A binder for this site on an archaeal peroxiredoxin faced a problem of mixed chemistry. Aromatic and aliphatic side chains, which favor nonpolar partners, lay beside charged residues and backbone groups that are costly to bury without hydrogen bonds. The binder was a nanobody, numbered here sequentially along its chain, as is the target. All structures were modelled, and computation, not experiment, decided whether a change strengthened, weakened or preserved binding.

Target sequence: MEKLGIFVTTDKYFDHVVELAKSAKRANKEVEVFLTAQGVLNVKNPRFKELLDVANVSLCEVGYKRYVGEGLDKLEKEESPVEGLTYKDFATQGKNAEILTEVDRYVVF

Starting nanobody: EVQLVESGGGLVQAGESLRLSCAASGSVSINNLAGWYRQPPGKQREGVAAIFPFGYIFYAESVKGRFAISKANAKNTVYLQMNSLRPEDTAVYYCKVVTIEGSYWGQGTQVTVSS

Backbone model:
């Protein structure tokens, strides 16, 4: 199965991210979404749950602490402050390297 | 045809440094997702480091603090600076570039670290 990586660096194009992920899923592709930099703000987007339905989503923990900064007591307990994610979705460098290993194509927003 | 050509491998002693280079030719730009992978003897290939077009950088936990990835856009080249090398870093190192059009791999360069 072909894997598409979607790297999201901004909060400005999330409607496009969701629609691309949905289209890729309909085309029987596996979708890996990584939220980094200001892209982590998209966890607060009303459409975030739609993305979770069609893609594996992870995000940069450093960026989350910097730009969102909510529920950090949960992160200290190794719990997710974001509904629909688990603590392991707050990515480490190893997880990001794994994403690079497995994707066949990627786009950046 | 796109070619990625790795260079800079060799035999070194533990604690020494090496710098790997990956020169891309043809239509593929290292302004895409570019990264380094390694295959240790008898093991599966594993991701080492990656750099994105906007300069965001990822490292495998086993190399964090010792390795540094960088790029030179004018030379269409991505680099891996490997410091404080250990015998377990012994592997064939591969360069990979991923675009919307597909993934491209180099032929690999051998790095051997003796104790």

In the starting model, the binder's CDR2 loop lay against the target's Phe7 and Phe34, while CDR3 ran along the target's backbone from Asp104 to Tyr106. Each trial made substitutions in the parent sequence, meaning the best binder up to that point.

## Trial 1: I100T

The I100T variant was predicted to far outperform the parent sequence. In CDR3, Ile100 had touched the target's Val107 and made a backbone hydrogen bond to its Arg105; Thr100 instead rested against the target's Tyr106. The binder's Leu33 lost hold of that tyrosine, but its Phe52 gained the target's Thr101, and its Phe54 traded the target's Val108 for Phe7 and Phe34. The smaller side chain may have let the whole binder settle differently. I100T was carried forward.

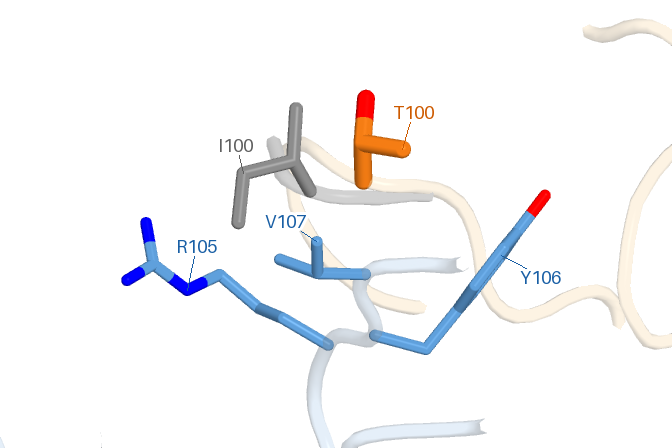
I100T beside the target's Arg105, Tyr106 and Val107, with the old side chain gray, the new one orange and target residues blue. These views use one predicted model apiece and draw its polar contacts as dashes; the text follows the consensus of the predictions, so the two can differ.

## Trial 2: F52R, I57V, T99Q

Carrying F52R, I57V and T99Q, the binder was predicted to interact far more weakly, and no reliable complex emerged. In CDR2, Phe52 had covered the target's Phe7, Leu100 and Thr101, while Ile57 had no lasting contact; Thr99 in CDR3 had only grazed the target. Placing a charge on that largely nonpolar patch was a plausible cause, though untested alone.

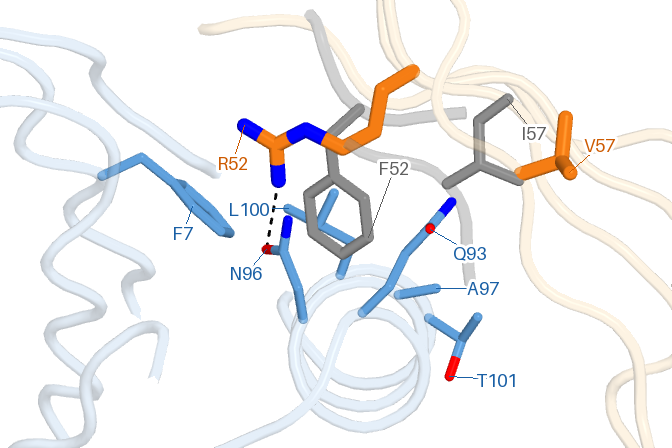
F52R and I57V near the target's Phe7, Leu100 and Thr101.

## Trial 3: Y56Q, T100I

With Y56Q and T100I, the binder ended up with much poorer predicted binding and could not be placed with confidence. Tyr56 in CDR2 had lain against the target's Phe34 and Ala97, which seem ill suited to a polar amide. T100I also undid the earlier gain, so the cost of glutamine remained uncertain.

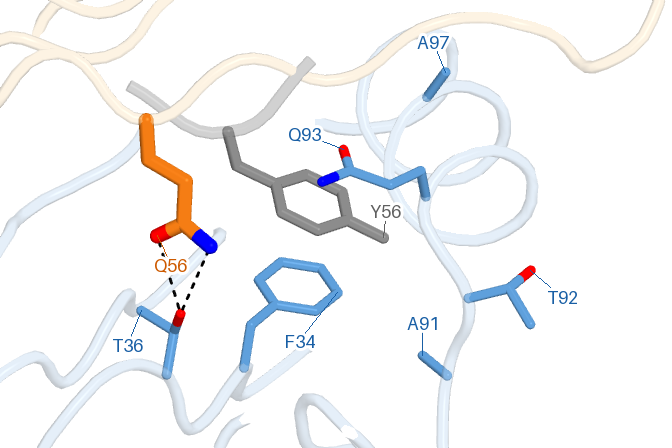
Y56Q near the target's Phe34, Thr36 and Ala97.

## Trial 4: F52T, F54Y

In the presence of F52T and F54Y, modelled binding appeared greatly diminished. Of the target residues Phe52 had covered, Thr52 reached only Leu100. Tyr54 kept the target's Thr9 and gained Val108, but left Phe7, Phe34 and Thr36. Lost contact with the target's aromatic rings probably mattered, whichever CDR2 substitution caused it.

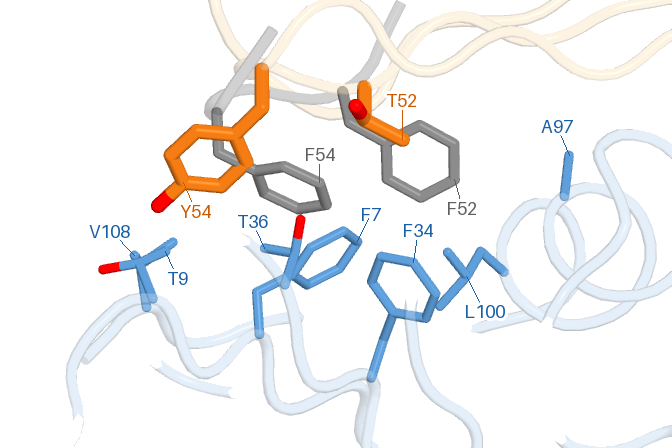
F54Y and F52T near the target's Phe7, Thr9, Phe34 and Leu100.

## Trial 5: V98I, T99N

Applied together, V98I and T99N were predicted to be highly detrimental, leaving no trustworthy binding arrangement. Val98 in CDR3 had nestled against the target's Val103, Asp104 and Arg105, with the binder's Thr99 brushing the same stretch. Isoleucine may have crowded the fit, or asparagine may have altered the loop's shape.

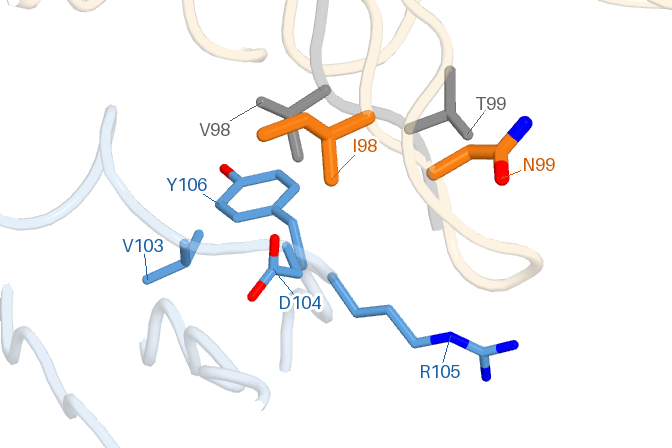
V98I and T99N beside the target's Val103 to Tyr106.

## Trial 6: Y56M, F58W

The binder with Y56M and F58W was a stronger predicted hit than the parent sequence. Met56 kept the target's Phe34 but let go of Ala97. Trp58, also in CDR2, lay along the target's helix at Ala97, Glu98 and Thr101, as Phe58 had, though without touching Gly94. Flexible methionine and the broad indole ring may have fitted more snugly, but the contacts did not explain the gain. Both were carried forward.

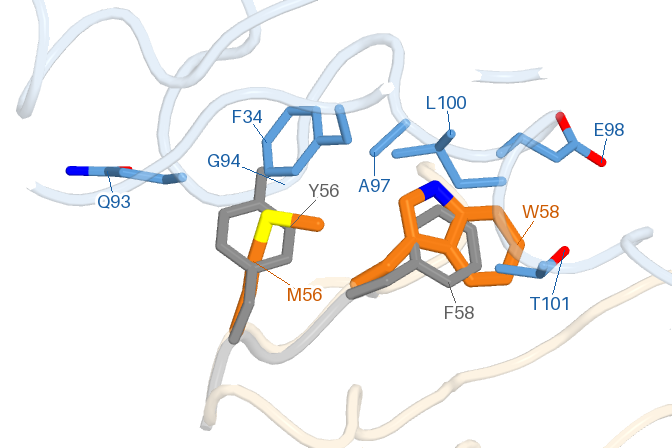
F58W and Y56M near the target's Phe34, Ala97, Glu98 and Thr101.

## Trial 7: I30V, A34V, S103L

The variant with I30V, A34V and S103L was predicted to outperform the parent sequence. Neither CDR1 position held a lasting target contact before or after. In CDR3, Ser103 had hydrogen-bonded to the backbone of the target's Asp104, whereas Leu103 leaned against that residue. The binder's Leu33 also regained the target's Tyr106. Added nonpolar contact or subtle loop reshaping could have helped, and all three were kept.

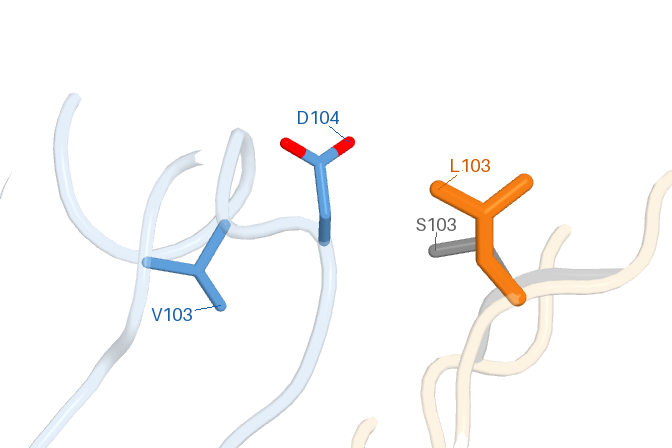
S103L beside the target's Val103 and Asp104.

## Trial 8: L33D, Y59G

Carrying L33D and Y59G, the binder formed a far weaker predicted interaction, with no dependable placement. Leu33 in CDR1 had rested on the target's Tyr106, where a carboxylate would probably be costly to bury. Tyr59 had no regular target contact, but glycine there could have loosened CDR2.

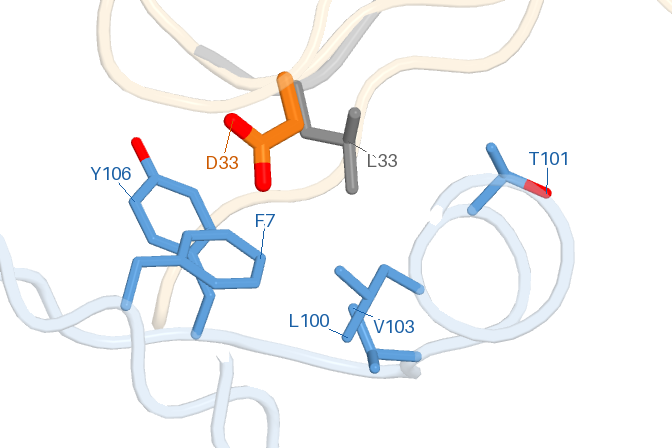
L33D, overlaid on the earlier design's pose, near the target's Phe7, Leu100 and Tyr106.

## Trial 9: W58T, K96Y

As for W58T and K96Y, predicted binding was much worse and the model could not settle on a complex. In the parent sequence, Trp58 now spanned the target's helix and hydrogen-bonded to its Gly94 backbone, while Lys96 in CDR3 bonded to the backbone of the target's Thr101. Threonine offers far less surface and tyrosine lacks lysine's flexible charged tip, so either could have been responsible.

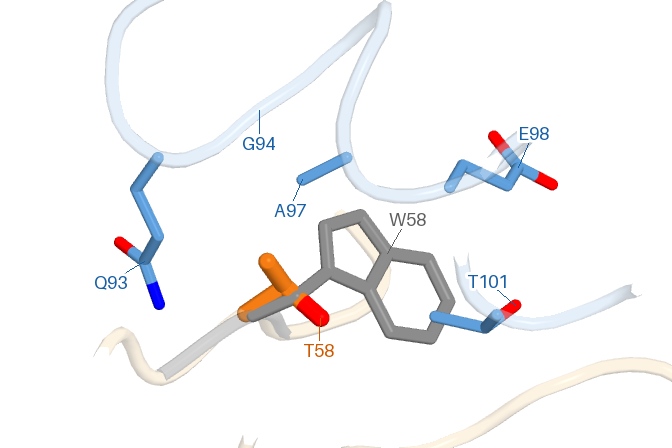
W58T, overlaid on the earlier design's pose, beside the target's Gly94, Ala97, Glu98 and Thr101.

## Trial 10: N32F, G102P

With N32F and G102P present, computed binding appeared sharply diminished, and the binder's position was uncertain. Asn32 in CDR1 had both touched and hydrogen-bonded to the target's Tyr106; a phenyl ring cannot supply that bond. Gly102 had only skimmed the target's Asp104 and Arg105, but proline may have strained CDR3.

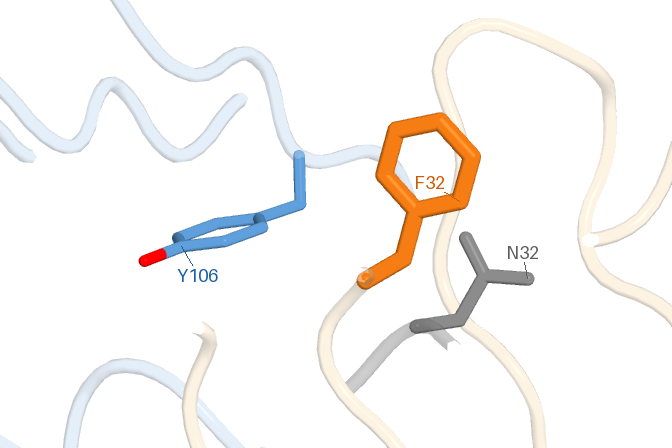
N32F beside the target's Tyr106.

## Trial 11: V98T

V98T was predicted to be neutral for binding, and the parent sequence stayed. Thr98 kept the target's Val103 and Asp104 but lost Arg105, while the binder's Leu33 gained the target's Thr101. Threonine nearly matches valine in shape, suggesting that size mattered more here than strict hydrophobicity.

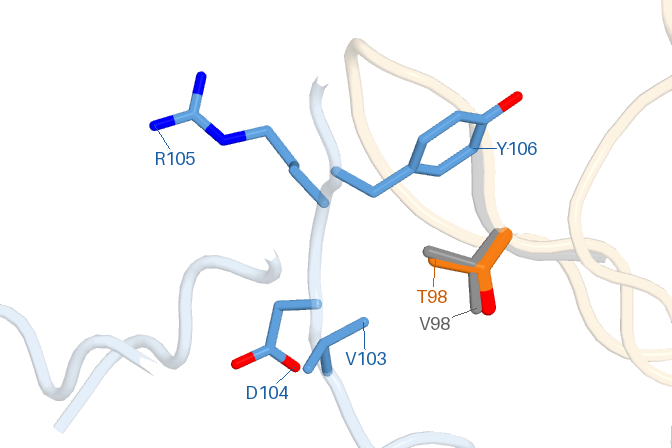
V98T beside the target's Val103 to Tyr106.

## Trial 12: M56F, V98T, L103S

The binder with M56F, V98T and L103S was a weaker predicted hit than the parent sequence. Met56 had been touching the target's Phe34 and Ala97, whereas Phe56 merely brushed Ala97. Thr98 kept valine's partners, and Ser103 restored hydrogen bonds to the target's Asp104 backbone. Since V98T alone had been neutral, the loss probably came from the other substitutions.

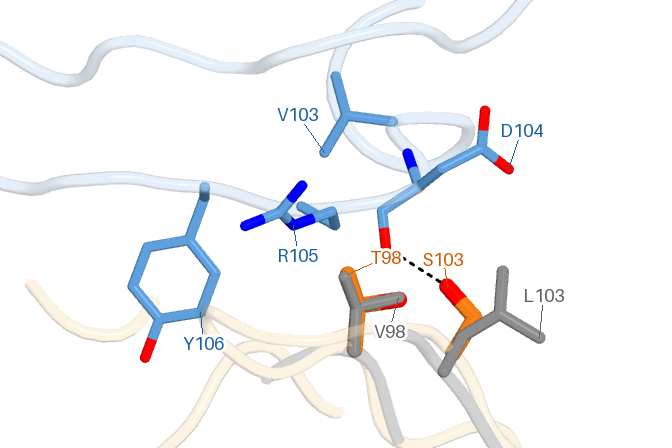
V98T and L103S beside the target's Val103 to Tyr106.

## Trial 13: N32I

The N32I variant was predicted to fall far short of the parent sequence and yielded no reliable complex. This lone substitution removed the amide of Asn32, which had hydrogen-bonded to the target's Tyr106. Together with the earlier phenylalanine variant, it suggested that nonpolar bulk could not replace a small polar partner there.

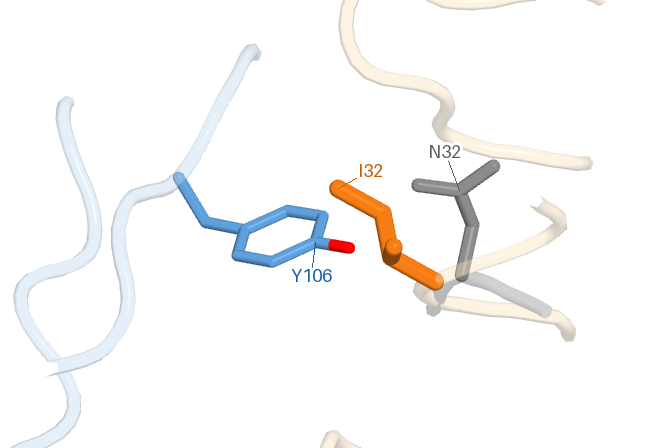
N32I, overlaid on the earlier design's pose, beside the target's Tyr106.

## Trial 14: G102N

Carrying G102N, the binder roughly matched the parent sequence in predicted binding and did not replace it. Gly102 had grazed the target's Asp104 and Arg105; Asn102 grazed only Asp104. This peripheral position apparently had room for a side chain, and asparagine, unlike proline, can adopt many of glycine's backbone conformations.

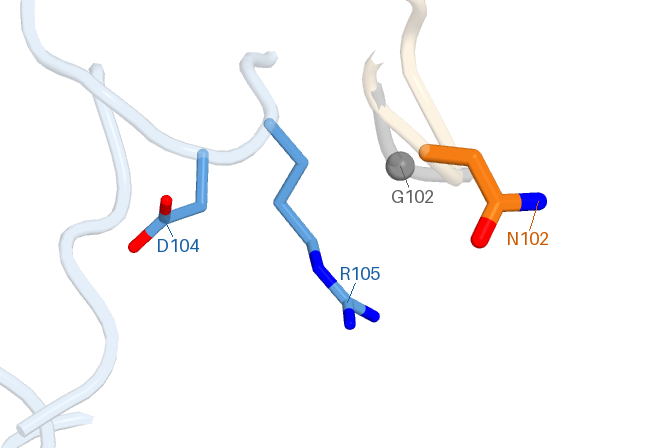
G102N near the target's Asp104 and Arg105.

## Trial 15: L33Y, K96S, T99D

With L33Y, K96S and T99D, the binder ended up far worse in predicted binding and lacked a credible placement. Tyrosine added bulk where Leu33 had met the target's Tyr106, serine was probably too short for Lys96's bond to the target's Thr101, and Asp99 brought negative charge near the target's Asp104. These effects could not be separated.

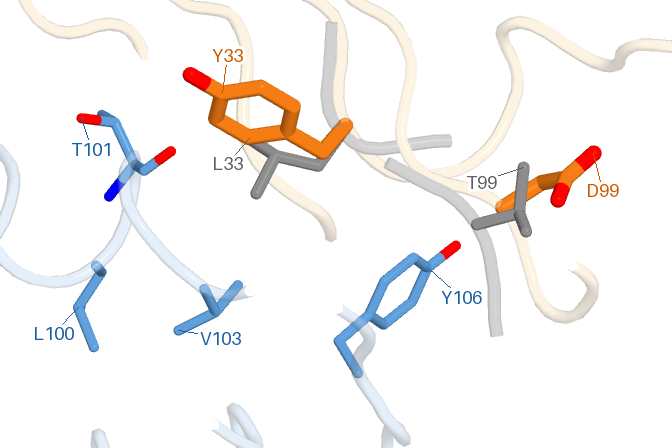
L33Y and T99D, overlaid on the earlier design's pose, near the target's Leu100, Val103 and Tyr106.

## Trial 16: F52W, L103R

In the presence of F52W and L103R, predicted binding appeared greatly diminished. Trp52 kept the target's Phe7, Leu100 and Thr101 but lost Ala97, while Arg103 formed a salt bridge with the target's Asp104. The binder's Leu33, Pro53 and Val98 lost contact with the target's Tyr106, Phe7 and Asp104, respectively. The larger ring may have propped the surfaces apart.

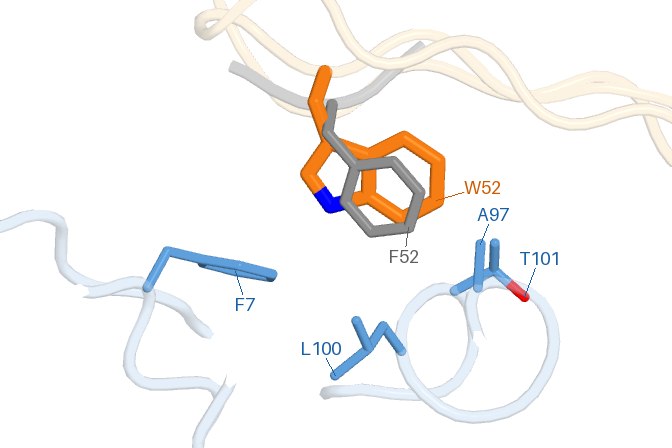
F52W near the target's Phe7, Ala97, Leu100 and Thr101.

## Trial 17: I57R, K96L, T100H

Applied to this binder, I57R, K96L and T100H were predicted to be strongly detrimental. Arg57, like isoleucine, found no steady partner. Leu96 touched the target's Leu100 in place of lysine's hydrogen bond, and His100 left the target's Tyr106. The binder shifted, and its Asn32 and Tyr37 lost their bonds to the target's Tyr106 and Thr101. New nonpolar contacts apparently did not compensate.

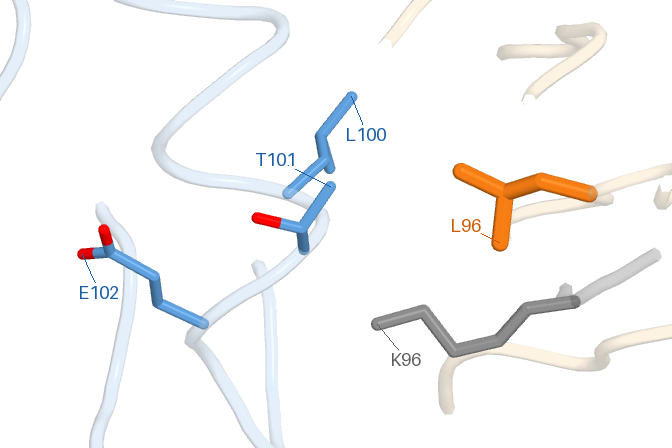
K96L beside the target's Leu100, Thr101 and Glu102.

## Trial 18: F52I, E101Y

The binder with F52I and E101Y was a much weaker predicted hit. Ile52 touched the same target residues as Phe52, and Tyr101 in CDR3, like glutamate, only skimmed the target's Arg105. However, the binder's Thr100 lost the target's Tyr106, and its Phe54 moved from the target's Phe34 toward Thr9 and Val108. A flat ring at position 52 may have seated CDR2 better, though E101Y could also have contributed.

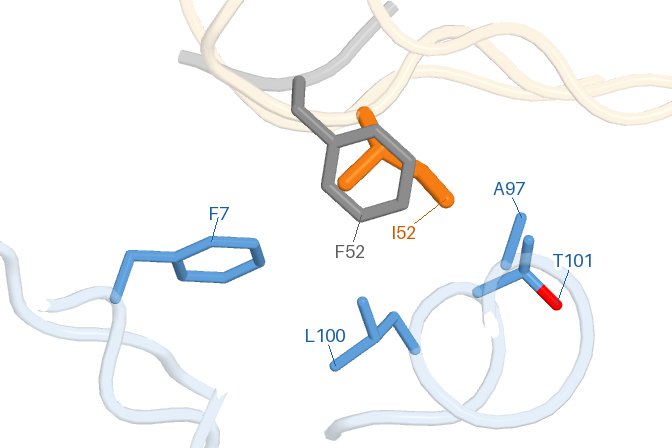
F52I near the target's Phe7, Ala97, Leu100 and Thr101.

## Trial 19: L103R

The L103R variant's predicted binding paralleled that of the parent sequence, which was retained. Arg103 replaced leucine's contact with the target's Asp104 by a salt bridge, whose benefit may have been offset by the cost of shedding water. This result implicated F52W in the large loss of trial 16.

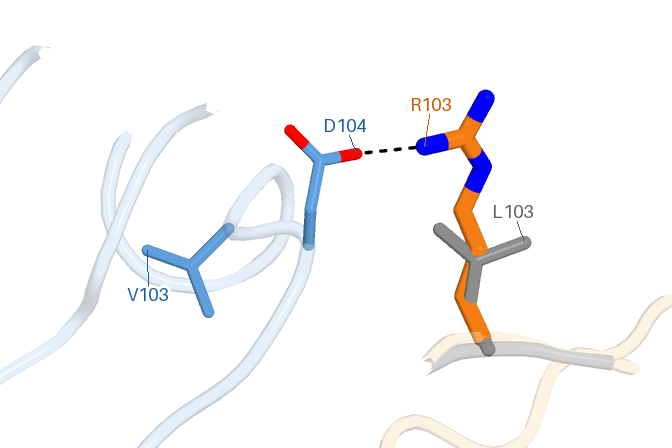
L103R beside the target's Val103 and Asp104.

## The resulting design

The best design came from trial 7 and carried I30V, A34V, Y56M, F58W, I100T and S103L. It was predicted to bind far better than the starting nanobody, with a confidently modelled interface.

Final nanobody: EVQLVESGGGLVQAGESLRLSCAASGSVSVNNLVGWYRQPPGKQREGVAAIFPFGMIWYAESVKGRFAISKANAKNTVYLQMNSLRPEDTAVYYCKVVTTEGLYWGQGTQVTVSS

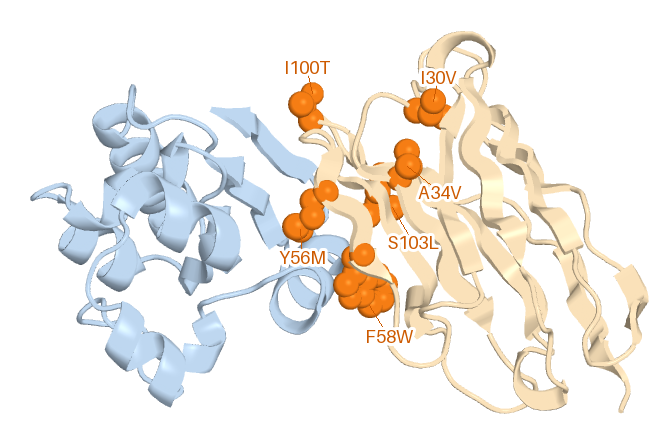
The final complex, with the target pale blue, the binder pale orange and side chains that differ from the start as orange spheres.

The predictions favored a closely fitted nonpolar CDR2: Phe52 over the target's Phe7, Ala97, Leu100 and Thr101, Phe54 against its Phe7 and Phe34, and Met56 paired with Trp58 to reach its Phe34 and helix. Around the target's Tyr106, they favored a hydrogen-bonding Asn32, a nonpolar Leu33 and a small Thr100. The binder's Tyr37 and Lys96 supplied hydrogen bonds to the target's Thr101 backbone. There was more latitude near the target's Asp104, where binder position 98 accepted valine or threonine, 102 glycine or asparagine, and 103 leucine or arginine.

The predictions most clearly disfavored a nonpolar replacement for the binder's Asn32 or a return to isoleucine at its position 100. Every variant that replaced Phe52, Leu33 or Lys96 also had much weaker predicted binding, although those substitutions always came with others.